# Covering a greasy helix and pairing with a strand on a bacterial acetyltransferase

The residue that stands out at this site is a glutamate: it sits on a helix face otherwise made mostly of alanine, methionine, leucine, valine and isoleucine. A binder has to cover the greasy surface without ignoring that one negative charge. The target is a putative bacterial acetyltransferase, a type of enzyme that moves acetyl groups from acetyl-CoA onto other molecules.

Target sequence: MQDTVSIRPIQPGDDAAMAAVIRTVMPEFGAVGSGFAINDPEVDWMSRAYAAPRHAYFVLERDGRVLGGAGVAPLAGGDPDTCELRKMYFLPEARGLGAGAAMMERCLTAVIAHLI

Starting binder: PPPLEPEFEESLDLSDDTSFRVVIERDPETGVVHIDIELRLGDDVFQLHLVDNNGDEPAKAILTADDGRRAVLVLSKETQRGIFAAFGVRLARD

Structure prediction before any mutation:
């Protein structure tokens, strides 16, 4: 059976799986310790954190498994045309399959739709 | 001077009306990585240029529409690493 990846907006049911992905991937990049995103309280509540206007978080899934995600949000304290791309983390098995390009497209489309 | 050859290029047809193209190049003299992205949404074409600087500062990228609308993306070093990893781009010589 051929595996097919898809990208969709995060839902509350994804929160635990997405937190697990984040905590798995961040040590690989050496981005651990106090002050890094792994300690960010939003990690366990990603769907809630990105429910506000001009926020979006997307999950990458395959066969019902969350394999990664990425999101966009306005930069706190920044100009209205300035946003932040956040928490783009893919498990290794999801990398290099064209999913990175698809996720970037979804994030950039959301920026254009929400900020312009 | 001749253009640099890309280290990585990927095109993705997302729908009949939407396409995405990414080109990643490393300057052989400086090691600085450039990511050039083109997103087509119907008749609109948006371009994003990312430059991986060696400073401690977050990278900034400008997303510009043909009609002059623009957005600025801020990318932490952590996010930049995530982007390269997601594209499957090898950064073994950082």
């Amino acid at each position: 059976m051929q595996d097919t990846v898809s990208i969709r907006p995060i839902q509350p049911g994804d929160d635990a799986a997405m937190a697990a992905v984040i905590r798995t991937v961040m040590p690989e990049f050496g981005a651990v310790g106090s002050g890094f995103a792994i300690n960010d309280p939003e990690v366990d509540w990603m769907s809630r954190a990105y429910a506000a206007p001009r926020h979006a978080y997307f999950v990458l899934e395959r066969d019902g498994r969350v394999l990664g995600g990425a999101g966009v949000a306005p930069l706190a304290g920044g100009d209205p045309d300035t946003c932040e791309l956040r928490k783009m983390y893919f498990l290794p098995e999801a990398r290099g399959l064209g999913a990175g390009a698809a996720m970037m497209e979804r994030c950039l489309t959301a920026v254009i739709a929400h900020l312009i | 001077p001749p253009p640099l050859e890309p280290e990585f290029e990927e095109s993705l047809d997302l729908s009949d009306d939407t396409s995405f193209r990414v080109v990643i190049e490393r300057d052989p003299e400086t090691g600085v990585v450039h990511i050039d992205i083109e997103l087509r949404l119907g008749d609109d074409v948006f371009q994003l240029h990312l430059v991986d600087n060696n400073g401690d500062e977050p990278a900034k990228a400008i997303l510009t529409a043909d009609d002059g609308r623009r957005a600025v993306l801020v990318l932490s070093k952590e996010t930049q690493r995530g982007i390269f990893a997601a594209f499957g781009v090898r950064l073994a010589r950082d």

Everything here, structures and binding effects alike, was predicted by computation; nothing was measured.

The glutamate is Glu105 of the target. In the starting model, the binder's sheet covered the target helix from Gly98 to Ile116, with Leu14, Thr18, Phe20 and Leu39 around Glu105. The binder's sixth strand paired with the target strand through backbone hydrogen bonds from Val72 and Val74. The binder's helix, residues 78 to 87, lay over the target's Phe29, Met88 and Phe90.

## The paired strand and its neighbors

The first variant combined glutamate 10 to arginine with alanine 71 to valine. Glu10 had only grazed the target's Gly98, and Ala71 had only grazed its Asp81 and Val111. Compared with the template, the pair was predicted to preserve affinity, so the starting design stayed the template. Arg10 still just grazed Gly98, while Val71 now rested on the target's Val111 and Ile116. The extra nonpolar contact was probably too small to matter.

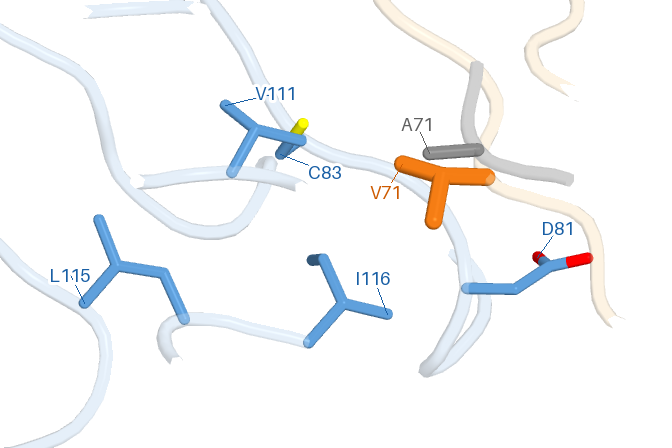
Alanine 71 to valine, old side chain gray and new one orange, near the target's Asp81, Cys83, Val111, Leu115 and Ile116 in blue. In every panel, a dashed line is a polar contact in that particular model; only those that persist from model to model count as bonds in the text.

The next variant carried valine 72 to arginine and arginine 81 to proline. Val72 made backbone hydrogen bonds with the target's Asp81 and Cys83 and lay over Thr82; Arg81 lay against the target's Phe29. With both substitutions applied, binding was presumably reduced, and the template was kept. Yet Arg72 and Pro81 held all of those contacts, so the contacts at these two positions don't explain the loss.

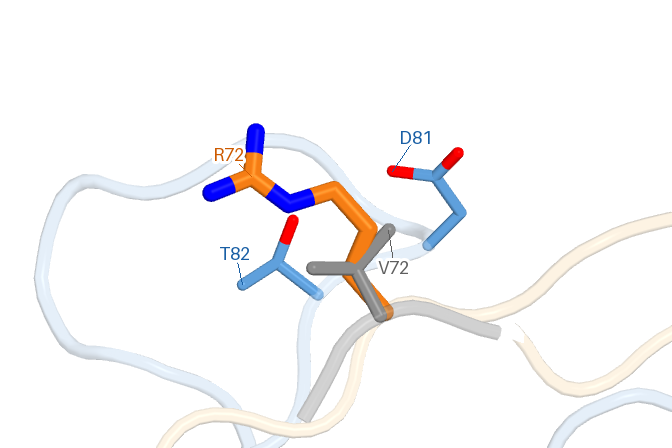
Valine 72 to arginine beside the target's Asp81 and Thr82.

## The Met104–Glu105 face of the helix

This variant made three substitutions: phenylalanine 20 to isoleucine, phenylalanine 46 to tryptophan and glycine 82 to alanine. Phe20 covered the target's Ala101, Met104 and Glu105, Phe46 covered Ile112, and Gly82 made only slight contact with Phe29 and Met88. The triple variant was predicted to outbind the template and replaced it. Ile20 kept all three of its partners, Trp46 reached the target's Ile116 as well as Ile112, and Ala82 settled against Phe29 and Tyr89. Added nonpolar contact at 46 and 82 may have helped, but the three changes were not separated.

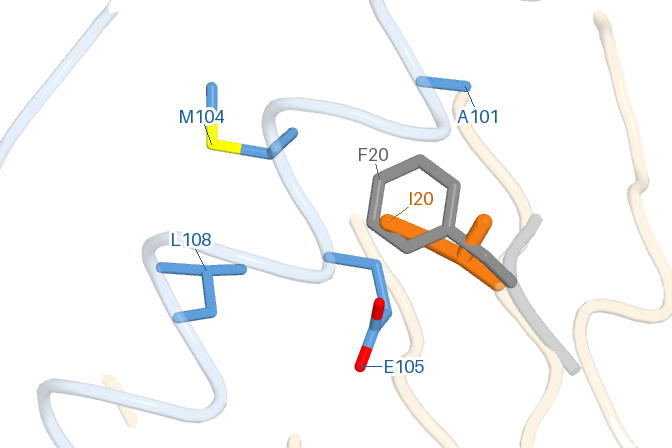
Phenylalanine 20 to isoleucine near the target's Ala101, Met104, Glu105 and Leu108.

On the new template, leucine 39 to histidine was paired with glutamate 78 to valine. Leu39 lay against the target's Glu105; Glu78 touched Ala31 and its side chain hydrogen-bonded to the backbone of Ala37. The pair was predicted to preserve affinity, and the template stood. His39 touched Glu105 and Leu108 and gained a hydrogen bond to the target's Thr109, while Val78 lost the bond to Ala37 and rested on Ala31 and Tyr89. One polar contact gained and one lost may have roughly cancelled.

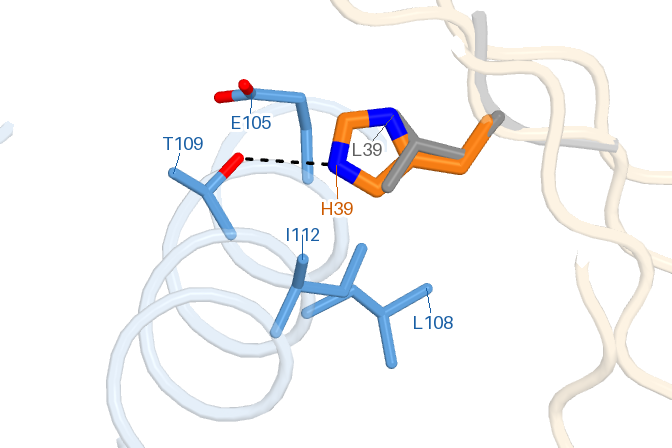
Leucine 39 to histidine near the target's Glu105, Leu108, Thr109 and Ile112.

Next came leucine 12 to alanine with alanine 71 to leucine. Leu12 lay on the target's Gly98, Ala101 and Ala102, whereas Ala71 made only light contact with Asp81, Val111 and Leu115. With both applied, binding was presumably maintained, and the template did not change. Ala12 lost its steady contacts, while Leu71 now covered Asp81, Val111, Ile112 and Leu115. The nonpolar contact gained at 71 may have offset the loss at 12, so neither change can be called neutral by itself.

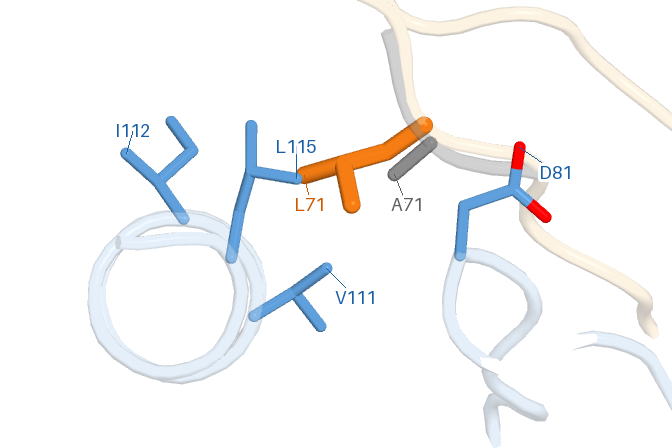
Alanine 71 to leucine near the target's Asp81, Val111, Ile112 and Leu115.

## Cys83 and the middle of the sheet

This variant joined leucine 63 to phenylalanine with leucine 73 to lysine. Leu63 sat on the target's Ile112, and Leu73 on its Cys83 and Leu85. The binder with both was predicted to underperform the template by a wide margin, so it was dropped. Phe63 shifted to the target's Met104 and Leu108. Lys73 gave up its side-chain contacts with Cys83 and Leu85 for one with Thr82, though its backbone bonded to Cys83. Putting a positive charge where a nonpolar side chain had been is a likely part of the cost, but Phe63 can't be cleared.

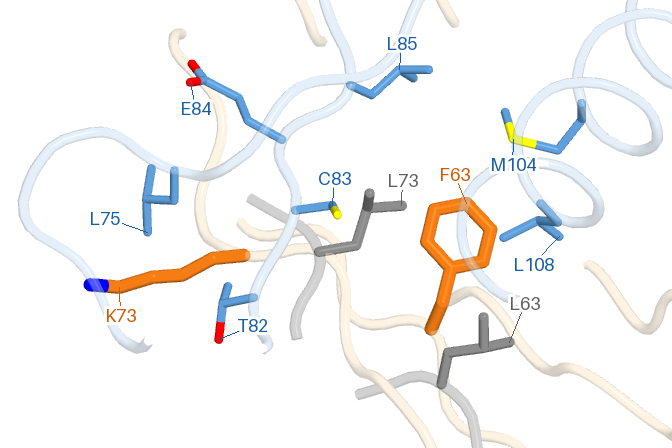
Leucine 73 to lysine and leucine 63 to phenylalanine near the target's Leu75, Thr82, Cys83, Glu84, Leu85, Met104 and Leu108.

Another triple followed: isoleucine 20 to alanine, isoleucine 37 to valine and tryptophan 46 to serine. Ile20 covered the target's Ala101, Met104 and Glu105, Ile37 touched Met104, and Trp46 lay on Ile112 and Ile116. Compared with the template, this variant was predicted to reduce affinity, and it was not carried forward. All three new side chains made only marginal contact: Ala20 with Glu105, Val37 with Met104 and Leu108, and Ser46 with Ile112. The likely reason is lost nonpolar cover over the helix, shared among the three in unknown proportions.

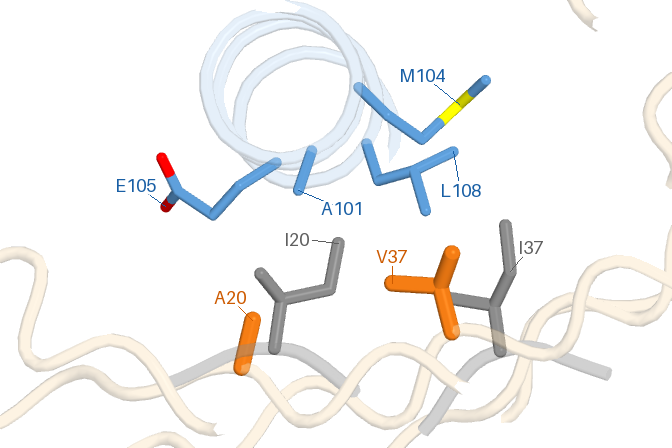
Isoleucine 20 to alanine and isoleucine 37 to valine near the target's Ala101, Met104, Glu105 and Leu108.

## The Phe29–Arg95 side

Here leucine 14 to alanine, tryptophan 46 to histidine and alanine 85 to valine were combined. Leu14 touched the target's Ala102 and Glu105, Trp46 its Ile112 and Ile116, and Ala85 its Phe29 and Arg95. With these applied, binding was presumably maintained, leaving the template in place. Ala14 kept Glu105, His46 kept Ile112, and Val85 kept both partners. That partial retention fits a neutral result, and it suggests that tryptophan at 46 is not strictly required.

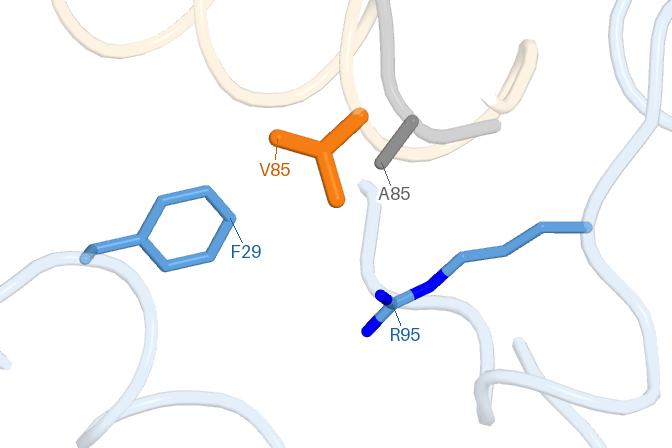
Alanine 85 to valine near the target's Phe29 and Arg95.

Valine 72 to tyrosine was then tried with isoleucine 83 to alanine. Val72 had its backbone bonds with the target's Asp81 and Cys83 and side-chain contact with Asp81 and Thr82; Ile83 touched Met88 and Met104. The binder was predicted to match the template, which was retained. Tyr72 kept every one of those contacts, and Ala83 lost only Met104. Retained pairing fits the result, but Arg72 had also kept its pairing in a weaker variant, so pairing alone does not decide the outcome.

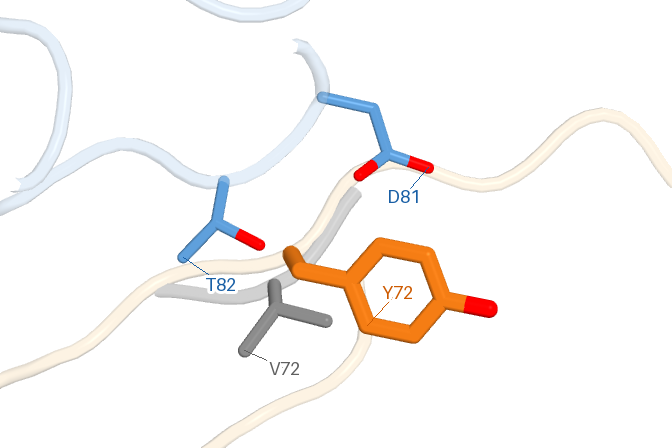
Valine 72 to tyrosine beside the target's Asp81 and Thr82.

Leucine 41 to alanine came with glycine 88 to alanine. Both old residues made only faint contact, Leu41 with the target's Glu105, Thr109 and Ile112, and Gly88 with Arg95 and Gly96. The pair was predicted to preserve affinity, and the template was unchanged. Ala41 had no lasting contact, while Ala88 rested on Arg95. There was probably little to lose at either position.

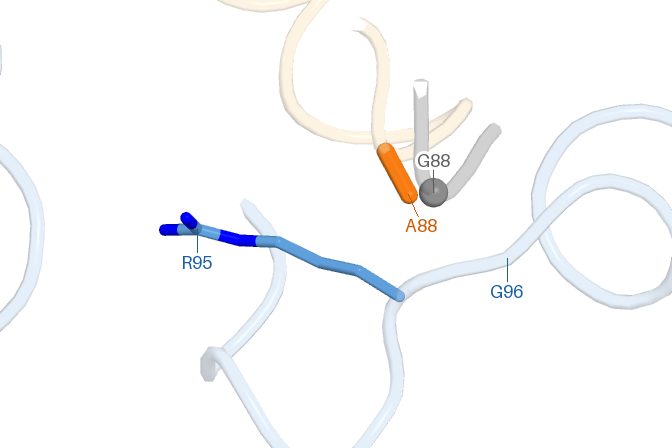
Glycine 88 to alanine near the target's Arg95 and Gly96.

## The strand's end and the basic loop

This variant carried leucine 73 to valine and threonine 79 to glutamate. Leu73 lay on the target's Cys83 and Leu85; Thr79 touched Leu85 and its side chain hydrogen-bonded to that residue's backbone. With both applied, binding was presumably enhanced, and this became the template. Val73 kept Cys83 but not Leu85. Glu79 moved to the target's Arg86 and hydrogen-bonded to the backbone of Lys87. A negative side chain beside basic residues is a plausible source of the gain, though valine 73 may share the credit.

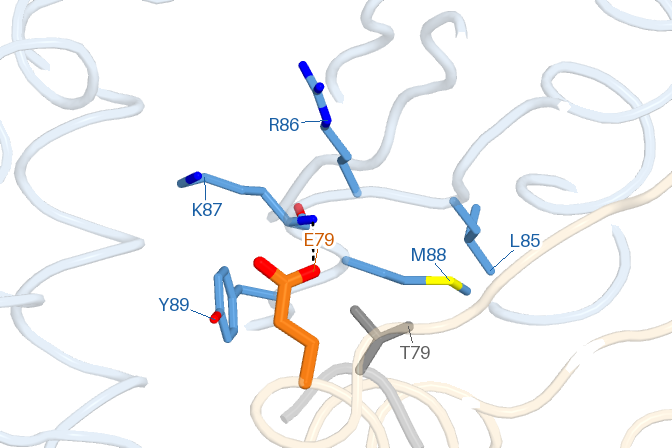
Threonine 79 to glutamate near the target's Leu85, Arg86, Lys87, Met88 and Tyr89.

Phenylalanine 8 to tyrosine was next, together with valine 72 to threonine. Phe8 only skimmed the target's Leu97; Val72 had its backbone bonds with Asp81 and Cys83 and its contact with Thr82. The binder was predicted to underperform the template and was set aside. Thr72 kept everything, while Tyr8 only skimmed Gly98 and Ala101. Binder residues Glu10, Val22 and Ile24 also came away from Leu97, and that loss of cover may be the reason.

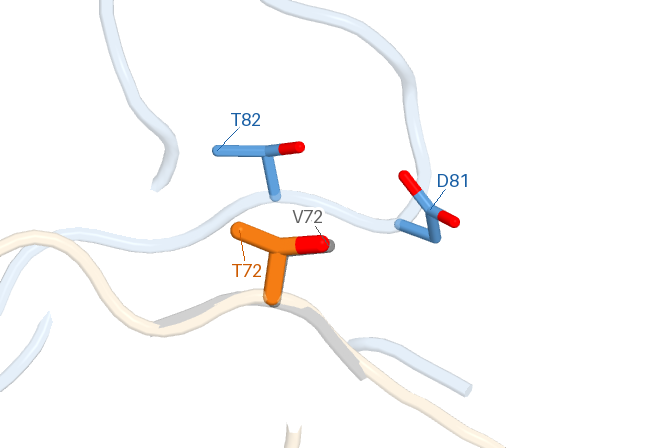
Valine 72 to threonine beside the target's Asp81 and Thr82.

A triple on the same strand came next: arginine 70 to phenylalanine, valine 72 to tyrosine and valine 73 to tryptophan. Arg70 barely met the target's Asp81 and Leu115, Val72 was paired as before, and Val73 sat on Cys83. Compared with the template, the variant was predicted to reduce affinity severely, and the template was kept. Phe70 only grazed Leu115. Trp73 spread over the target's Cys83, Glu84, Leu85, Leu108 and Val111, but Tyr72 lost both backbone bonds and Val74 lost its bond with Leu85. Tyr72 had kept its pairing earlier, so the bulk of tryptophan is the likelier disruptor, though Phe70 remains a possible contributor.

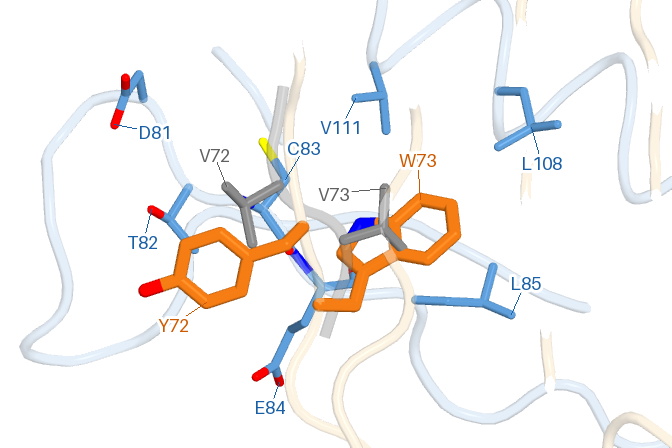
Valine 73 to tryptophan and valine 72 to tyrosine near the target's Asp81, Thr82, Cys83, Glu84, Leu85, Leu108 and Val111.

## The Leu97–Gly98 end of the helix

Glutamate 10 to methionine was combined with glutamate 78 to histidine. Glu10 lay on the target's Leu97 and Gly98, and Glu78 had no steady partner. With both applied, binding was presumably maintained, with no change of template. Met10 kept the same two contacts and His78 found the target's Phe36. That new contact probably added little.

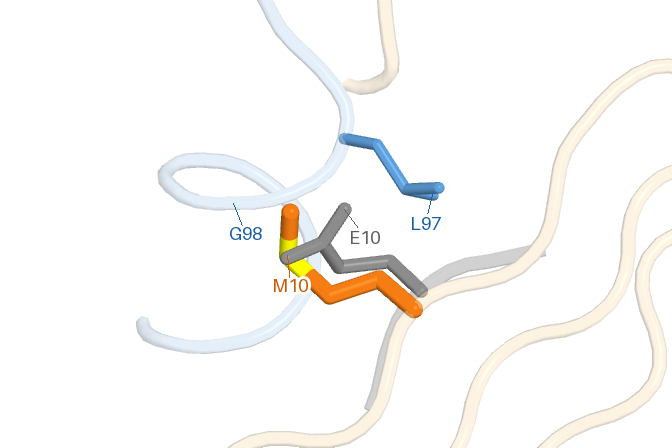
Glutamate 10 to methionine near the target's Leu97 and Gly98.

Glutamate 10 to alanine followed, with alanine 85 to serine. Glu10 again started on the target's Leu97 and Gly98, and Ala85 on its Phe29. The binder was predicted to match the template, which stayed. Ala10 kept only Leu97, and Ser85 kept Phe29. Both new side chains are small and kept a main contact, which fits so little change.

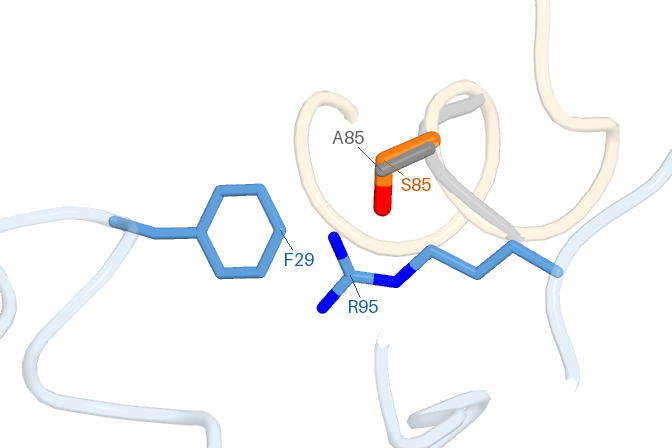
Alanine 85 to serine near the target's Phe29 and Arg95.

The next variant had leucine 14 to tyrosine and isoleucine 20 to arginine. Leu14 rested on the target's Glu105, and Ile20 on Ala101, Met104 and Glu105. The pair was predicted to reduce affinity by a large margin, and the template held. Tyr14 hydrogen-bonded to Glu105 and Arg20 formed a salt bridge with it, yet Arg20 lost Met104 and the binder's Leu12 lost Ala101 and Ala102. Placing a charge among nonpolar neighbors probably cost more than the salt bridge returned, though the bulkier Tyr14 may also have contributed.

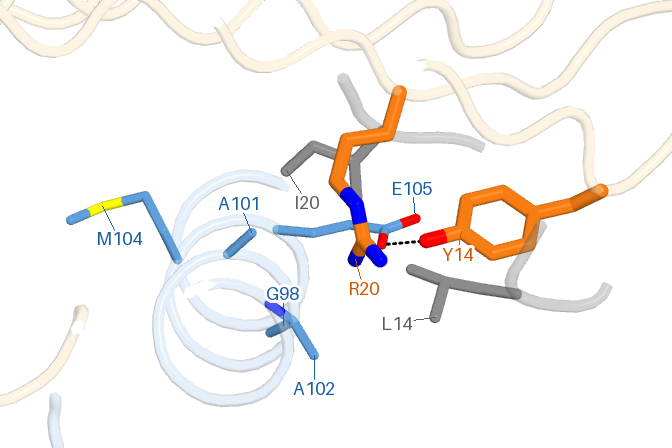
Isoleucine 20 to arginine and leucine 14 to tyrosine near the target's Gly98, Ala101, Ala102, Met104 and Glu105.

Glutamate 10 to arginine was then paired with arginine 81 to proline. Glu10 lay on the target's Leu97 and Gly98, and Arg81 on its Phe29. With both applied, binding was presumably enhanced, and the variant became the template. Arg10 and Pro81 kept the same partners. Elsewhere, the binder's Arg90 formed a salt bridge with the target's Glu28, although it also sat near the like-charged Arg95. The salt bridge may have helped, but the contacts at 10 and 81 don't explain the gain.

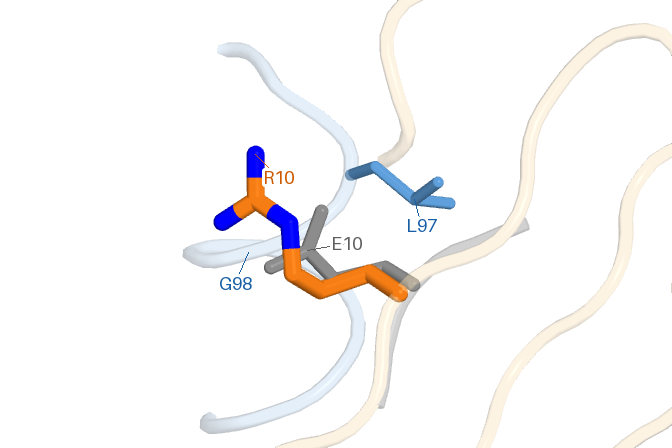
Glutamate 10 to arginine near the target's Leu97 and Gly98.

On that template, phenylalanine 8 to tyrosine and valine 72 to threonine were tried together. Phe8 now lay firmly on the target's Leu97, and Val72 kept its backbone bonds with Asp81 and Cys83 and its contact with Thr82. The binder was predicted to match the template, so nothing was carried forward. Tyr8 stayed on Leu97 and Thr72 kept its contacts, though the binder's Arg70 lost a salt bridge with Asp81. The same pair had looked weaker on the earlier template; keeping Leu97 covered may be the difference.

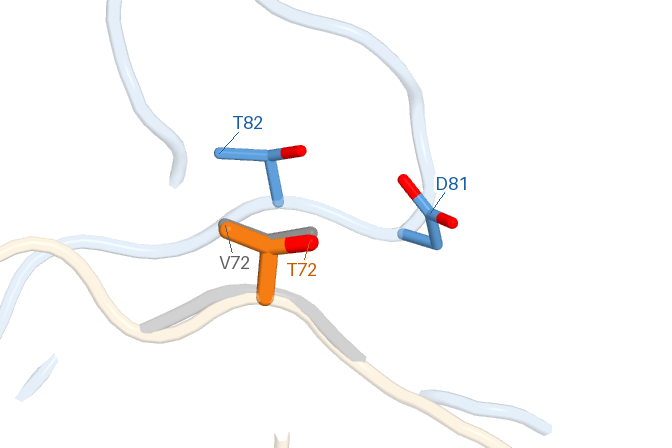
Valine 72 to threonine beside the target's Asp81 and Thr82.

The overall best was therefore the variant with arginine 10 and proline 81, which also carried isoleucine 20, tryptophan 46, alanine 82, valine 73 and glutamate 79. It was predicted to bind far better than the starting design.

Final binder: PPPLEPEFERSLDLSDDTSIRVVIERDPETGVVHIDIELRLGDDVWQLHLVDNNGDEPAKAILTADDGRRAVVVLSKEEQPAIFAAFGVRLARD

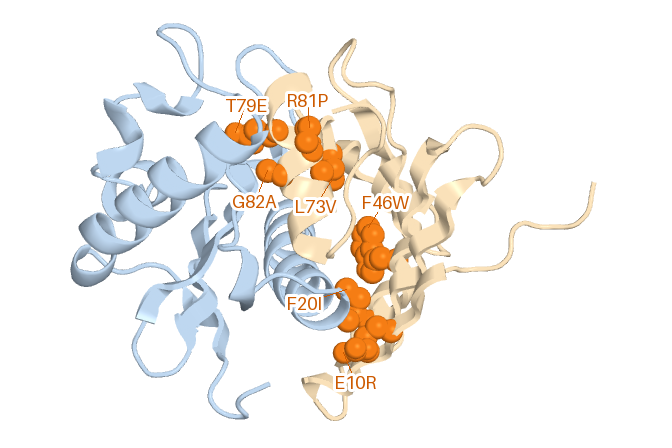
The whole final complex, target pale blue and binder pale orange, with side chains that differ from the start as orange spheres.

## What this target wants from a binder

The predictions favor a nonpolar surface over the target helix. Position 20 is central: isoleucine sat in the better designs, while alanine and arginine each appeared in weaker combinations. A salt bridge to Glu105 did not rescue the variant with arginine. Position 46 was more forgiving, since histidine was tolerated in one combination, though serine was part of a weaker one.

Against the target strand, the predictions favor keeping the backbone pairing of positions 72 and 74. Position 73, facing Cys83, seems to want a modest nonpolar side chain such as valine; lysine and tryptophan both appeared in severe losses. Results at 72 depended on the surrounding design, so no strict rule follows there.

Near Arg86 and Lys87, glutamate at 79 is a sensible choice, though it was tested only alongside valine 73. Position 10 accepted arginine, methionine and alanine, and position 85 accepted valine and serine, all in combinations. Proline 81 appeared in both a weaker and a stronger pair, so its effect depends on context or on its partner.

What to avoid is a charge buried among the helix's nonpolar residues, bulk that disturbs the strand pairing, and trimming several helix-covering side chains at once. Most substitutions were tested in company, so these lessons are best treated as starting hypotheses.